The target is a eukaryotic thioredoxin domain-containing protein. The binding site is mostly helical: P44, V47, I48, P51, V52 and K55 form one stretch, and E114, L117, the loop residue V118 and P119 form another.

Wait-free numbering aside, the binder is a nanobody.

Target sequence: MSKIVRVPSPAEFDSIMADLADEPLVFVVFISSVAPETGETWCPDCVIADPVIRKTVFELKNAILVECPVGSRDEYKNRPEHPYRVHPKIQLRAIPTLMRWKGDGPVGTPLVEEGCLVPEDIHKLAEL

Starting nanobody: EVQLVESGGGLVQAGGSLRLSCVASGILSSDAVLAWYRQPPGNERDWVATILREHGAYADSVKGRFTVSRDNAKNTLYLQMNSLEPEDTATYYCWDFFLDIWGQGTLVTVSS

Modelled complex:
Amino acid sequence: MSKIVRVPSPAEFDSIMADLADEPLVFVVFISSVAPETGETWCPDCVIADPVIRKTVFELKNAILVECPVGSRDEYKNRPEHPYRVHPKIQLRAIPTLMRWKGDGPVGTPLVEEGCLVPEDIHKLAEL
Amino acid sequence: EVQLVESGGGLVQAGGSLRLSCVASGILSSDAVLAWYRQPPGNERDWVATILREHGAYADSVKGRFTVSRDNAKNTLYLQMNSLEPEDTATYYCWDFFLDIWGQGTLVTVSS
Repeated sequence: MSKIVRVPSPAEFDSIMADLADEPLVFVVFISSVAPETGETWCPDCVIADPVIRKTVFELKNAILVECPVGSRDEYKNRPEHPYRVHPKIQLRAIPTLMRWKGDGPVGTPLVEEGCLVPEDIHKLAEL
Repeated sequence: EVQLVESGGGLVQAGGSLRLSCVASGILSSDAVLAWYRQPPGNERDWVATILREHGAYADSVKGRFTVSRDNAKNTLYLQMNSLEPEDTATYYCWDFFLDIWGQGTLVTVSS
């Protein structure tokens, strides 16, 4: 069955992904954090992308979707030192960003912003 | 069963405008993810725009020229196309992501 794994903060990313290294079908998505009082993200593009990514990935059998909130707007915007921006295998430039992750790193070309809204491109990542 | 029907296509000169409509025969959820795709002659379908509630997103090739919108009371999705170019010539389809249903398409021809 397909499932979601959350990475609560960037500091936990590497250890969580190491636990998934042998899994055959892993996607990682970087998104804005959800405001506790509203349940909504501060990133409008993530509003559209979230349902598209979740449904498309869950239609794949035995897929794992690793959700990686980047933090609040203040923690992410204009912060070039953000851990996901400086991470050597991620180098996050924009959110949402969806990556196929295989073993210890990404494979294929990440889908960025509106690129996350094309289910056929998510399927192409799954085939790598 | 919900059916989607596009209309508003036709022949237009480059630089002109058209407004496409996509009418649903059944109730569309206010949280539906609705999209426009287009298929140029002899090519695969290309994504054009997606809307969820008031949030729209666009392919780079149409940003600033096309606007997607919806009218929930009329169960209708719209695509306003301005500054049309010959490269915009295609059959335009609307699509409901969650129901996975497509309209039959409406042809837009942009002449130079």

Positions are counted sequentially along each chain, without an antibody numbering scheme. Nothing here is measured: all structures and outcomes are computed predictions.

At the start, the binder's L52 and H55 in CDR2 rest on target V47 and I48. In CDR3, W95 meets target P119, F97 covers V52, K55 and P119, and F98 lies against P51 and K55. From the framework, W47 contacts target E114, L117 and V118, while K63 forms a salt bridge with E114 and the like-charged D60 sits nearby.

As a result of H55Y, predicted affinity toward the target is gained. The CDR2 histidine packs on target V47 and I48, and tyrosine keeps both while also reaching P44. The longer aromatic side chain probably covers more of this nonpolar patch. The mutant becomes the running best.

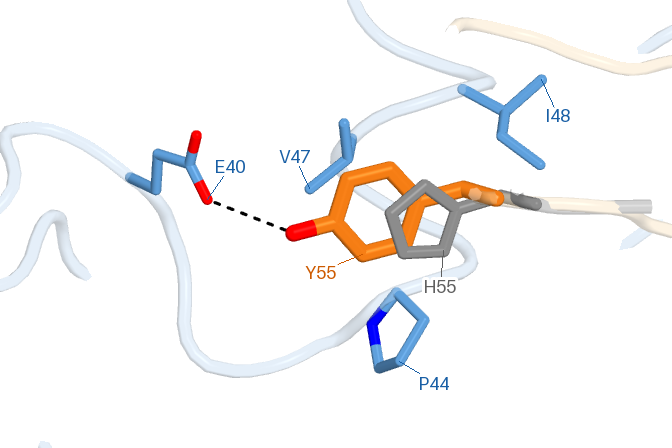
H55Y near target P44, V47 and I48, with the old side chain gray, the new one orange and target residues blue. In every panel, a dashed line is a polar contact in that particular model; some don't hold up in repeat predictions, and the text doesn't count them.

Benchmarked against the running best, the T50W/F97Q variant ranks far lower for predicted binding. It has no reliable pose, so only the old contacts are known: T50 in CDR2 grazes target I48 and L117, and F97 covers V52, K55 and P119. Tryptophan may crowd the interface, or polar glutamine may be a poor partner for V52. Neither mutation is kept.

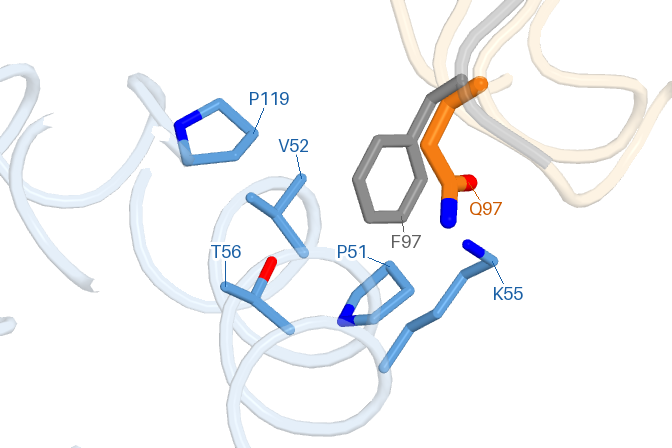
F97Q, overlaid on the earlier design's pose, with target P51, V52, K55 and P119.

With G56S and F97L, predicted binding improves. Position 56 in CDR2 only brushes target I48, as either glycine or serine. Leucine at 97 gives up P119, holds V52 and K55, and adds a backbone hydrogen bond to K55. A smaller hydrophobic side chain may let CDR3 settle closer, though the two mutations cannot be credited separately. Both enter the running best, in which binder T50 now packs on I48, and V33 and L52 contact P51.

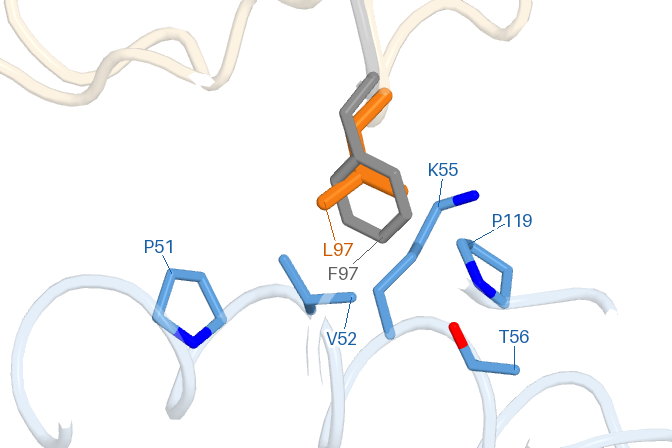
F97L with target P51, V52, K55 and P119.

As a result of F98R, much of the predicted affinity is lost, and the complex cannot be modelled with confidence. The CDR3 phenylalanine lies against target P51 and K55, where a flat ring suits the proline and the lysine's aliphatic stem. Arginine removes that ring and would bring positive charge close to the lysine, both plausible costs. F98 stays.

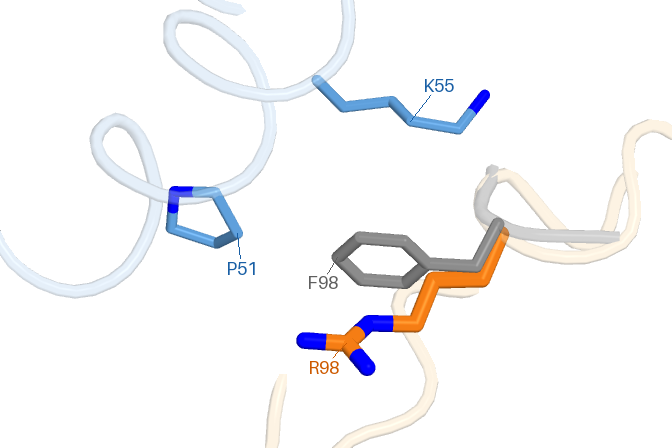
F98R, overlaid on the earlier design's pose, beside target P51 and K55.

Against the running best, the T50M/A57F variant ranks far lower for predicted binding and finds no dependable pose. In CDR2, T50 sits against target I48, and A57 lightly touches I48, E114 and L117. Both replacements are larger and may not fit between the surfaces, although either one could be responsible. Both are dropped.

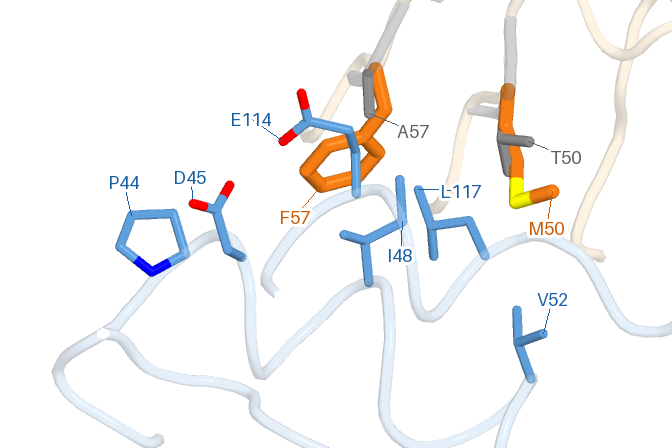
T50M and A57F, overlaid on the earlier design's pose, near target I48, V52, E114 and L117.

With T50A and L97F, predicted binding weakens sharply. Alanine barely reaches target I48, which threonine packs against. Phenylalanine at 97 keeps V52 and K55 and regains P119, but the backbone hydrogen bond to K55 disappears. Binder V33 and L52 also lose P51, suggesting that the interface shifts beyond the mutated positions. The running best is unchanged.

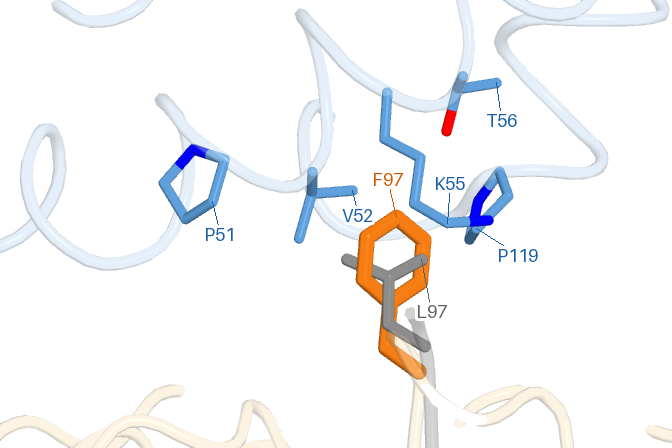
L97F with target P51, V52, K55 and P119.

As a result of L52V and A57I, predicted affinity falls a long way, leaving no trustworthy pose. L52 spans target V47, I48 and P51, and valine may be too short to do the same. Isoleucine adds branched bulk where A57 skims I48, E114 and L117. Both explanations remain open, and neither mutation is carried forward.

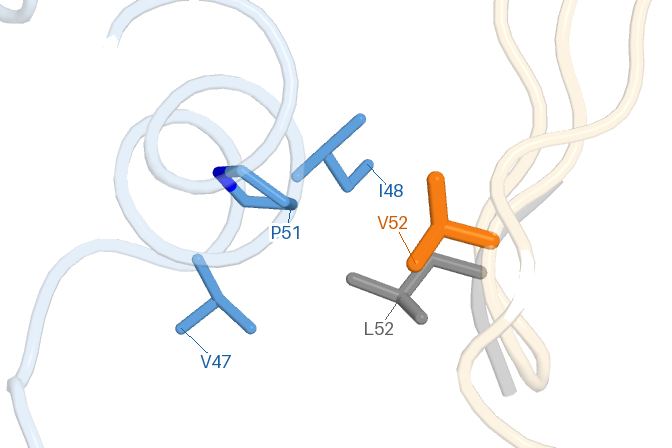
L52V with target V47, I48 and P51.

Compared with the running best, the I51L/W95M variant ranks far lower for predicted binding, and its placement on the target is uncertain. I51 in CDR2 has only marginal contact with target I48, while W95 in CDR3 rests on P119. Methionine lacks the broad ring that suits a proline, but a change in branching at 51 could also disturb CDR2. I51 and W95 remain.

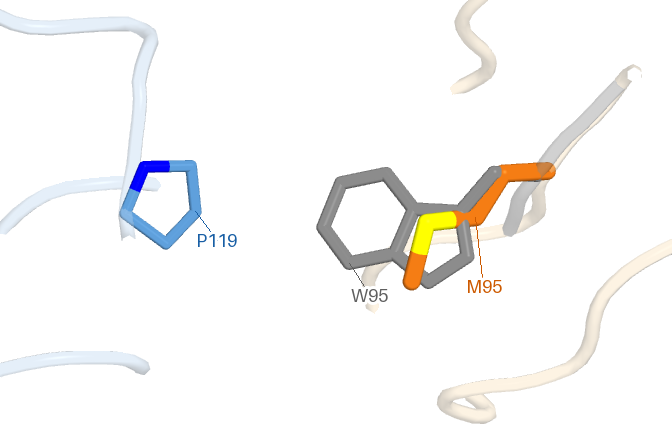
W95M, overlaid on the earlier design's pose, beside target P119.

With L52H and D100N, predicted binding holds about steady. Histidine makes the same contacts as leucine, with target V47, I48 and P51, so position 52 appears to have room for a ring. Position 100 in CDR3 has no persistent target contact as aspartate or asparagine. The mutant is not adopted.

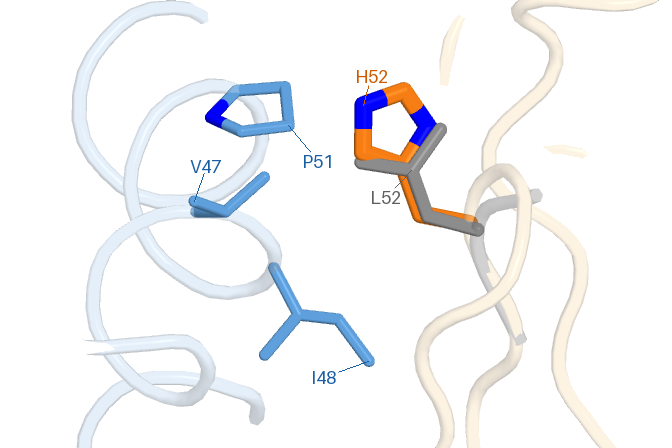
L52H with target V47, I48 and P51.

As a result of L52F and L97F, predicted affinity is neither clearly gained nor lost. F52 retains target V47, I48 and P51, while F97 again trades the hydrogen bond to K55 for contact with P119. The two effects may be small or may cancel. Since L97F is tolerated here, T50A becomes the likelier cause of the drop in T50A/L97F. The running best stands.

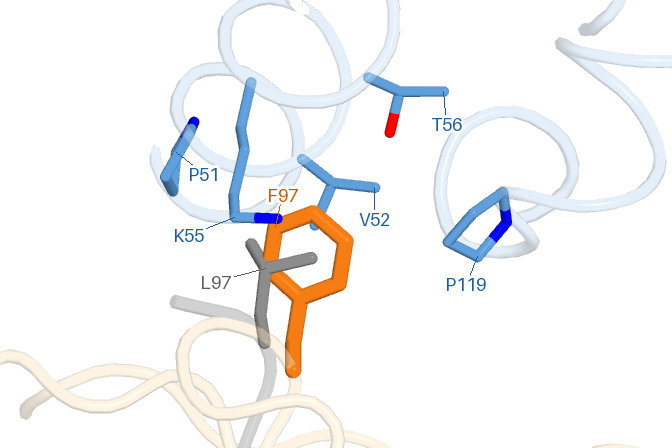
L97F beside target P51, V52, K55 and P119.

Benchmarked against the running best, the S56T/F98L variant ranks far lower for predicted binding. Threonine at 56 just brushes target I48, as serine does. Leucine at 98 keeps K55 but loses P51. That points to the missing ring, in line with F98R, although S56T may contribute. Both mutations are set aside.

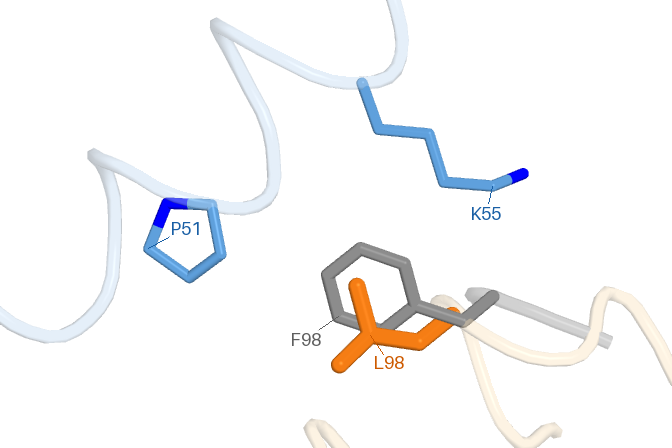
F98L with target P51 and K55.

With L97Y, predicted binding weakens greatly and no convincing pose emerges. Leucine packs on target V52 and K55 and hydrogen-bonds to K55 through the backbone. Phenylalanine can be accommodated here, so ring size alone is an unlikely explanation. Tyrosine's hydroxyl may lack room or a polar partner. L97 stays.

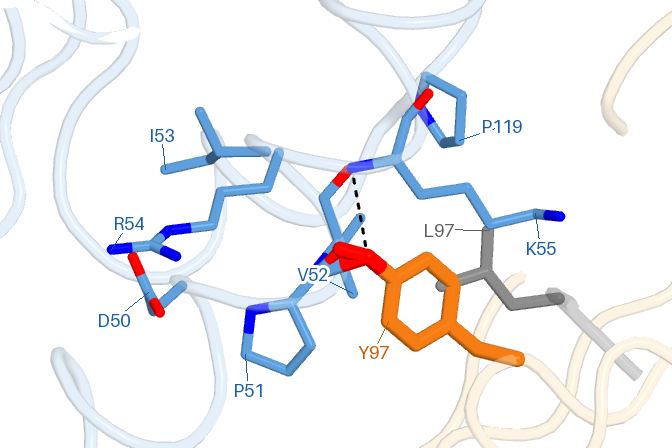
L97Y, overlaid on the earlier design's pose, near target P51, V52, K55 and P119.

As a result of L52F and D100N, predicted affinity is gained. F52 meets the same target residues as leucine, V47, I48 and P51, and N100 still makes no lasting contact. This mutant differs from L52H/D100N only at 52, so phenylalanine is favored over histidine there, probably because a nonpolar ring better matches these nonpolar partners. What D100N adds is unresolved. Both mutations join the running best.

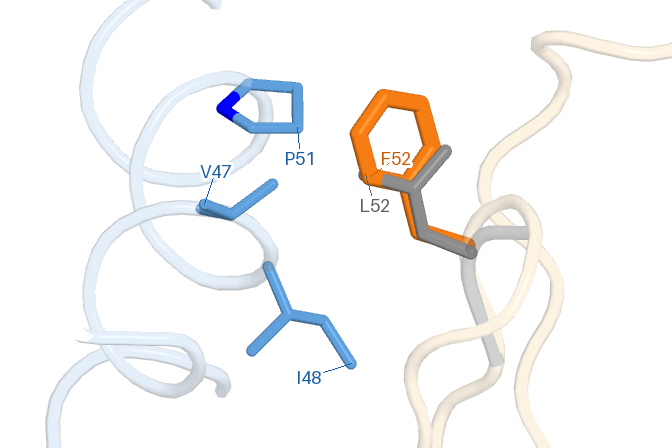
L52F with target V47, I48 and P51.

Set against the running best, the Y55W variant ranks far lower for predicted binding. Tryptophan keeps target P44 and V47 but loses I48. The wider double ring probably cannot sit as tyrosine does, which is the only residue tried here that reaches all three. Y55 is retained.

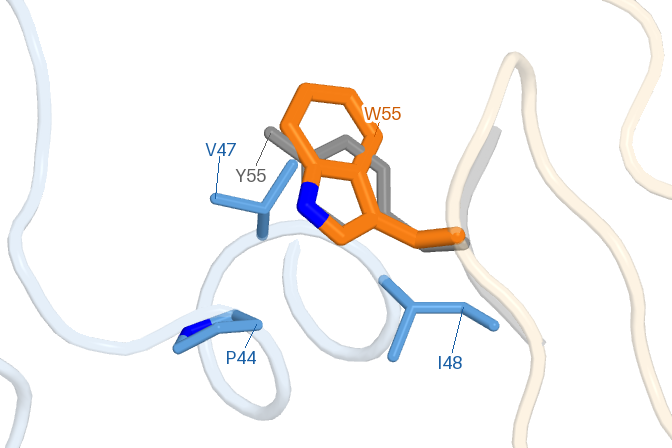
Y55W with target P44, V47 and I48.

With Y58K, predicted binding weakens. This CDR2 position only grazes target E114 before and after, and the lysine forms no salt bridge despite its opposite charge. The contacts do not explain the loss, and Y58 stays.

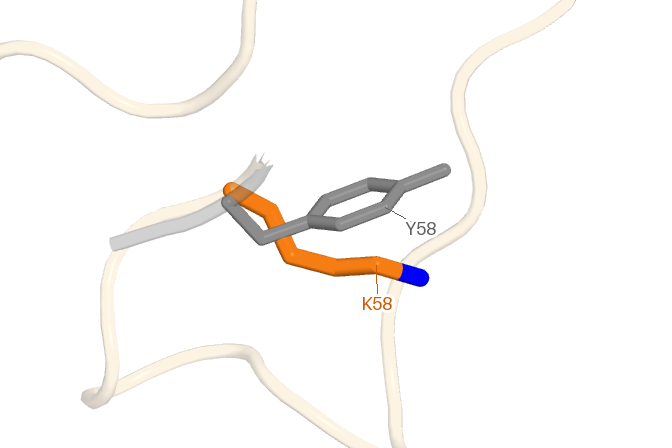
Y58K, with no target residue close enough to be drawn.

As a result of F98N, a large share of predicted affinity is lost. Asparagine no longer contacts target P51 and hardly reaches K55. It brings no positive charge, so together with arginine and leucine it suggests that the phenyl ring's packing is what matters at 98. The mutation is discarded.

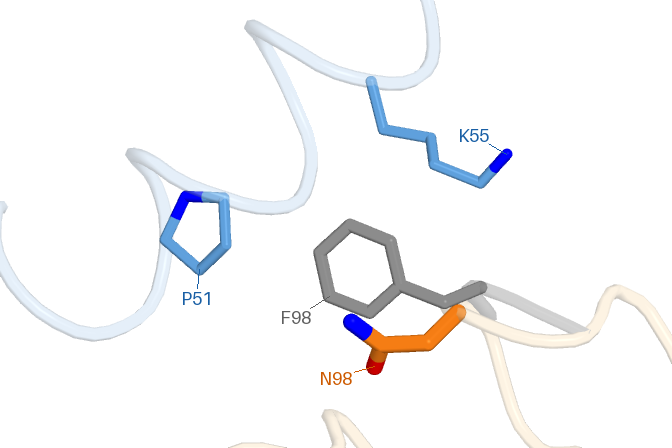
F98N with target P51 and K55.

The best design overall carries L52F, H55Y, G56S, F97L and D100N. Its predicted binding is far better than that of the starting nanobody, and its interface is modelled with confidence.

Final sequence: EVQLVESGGGLVQAGGSLRLSCVASGILSSDAVLAWYRQPPGNERDWVATIFREYSAYADSVKGRFTVSRDNAKNTLYLQMNSLEPEDTATYYCWDLFLNIWGQGTLVTVSS

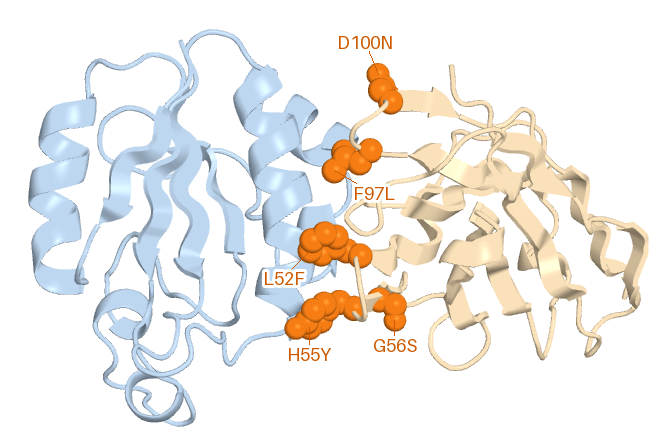
The whole final complex, with the target pale blue, the binder pale orange and side chains that differ from the start shown as orange spheres.

For this target, the predictions favor closely fitted, largely nonpolar side chains over the helical patch from P44 to K55. In the binder's CDR2, that means tyrosine at 55 across target P44, V47 and I48, phenylalanine at 52 across V47, I48 and P51, and threonine at 50 against I48, with V33 of CDR1 also on P51. In CDR3, they favor phenylalanine at 98 on target P51 and K55, and leucine at 97 on V52 and K55, where phenylalanine can also be tolerated. The second stretch is held by binder W95 on P119, W47 on E114, L117 and V118, and the salt bridge from K63 to E114, though the framework residues are never varied.

The predictions argue against arginine or asparagine at 98, tyrosine at 97, tryptophan at 55 and lysine at 58. From paired mutations alone, and so less surely, they also disfavor changing T50, enlarging A57, shortening 52 to valine, glutamine at 97, leucine at 98 and replacing W95. Added bulk is favored only where it preserves the packing already in place.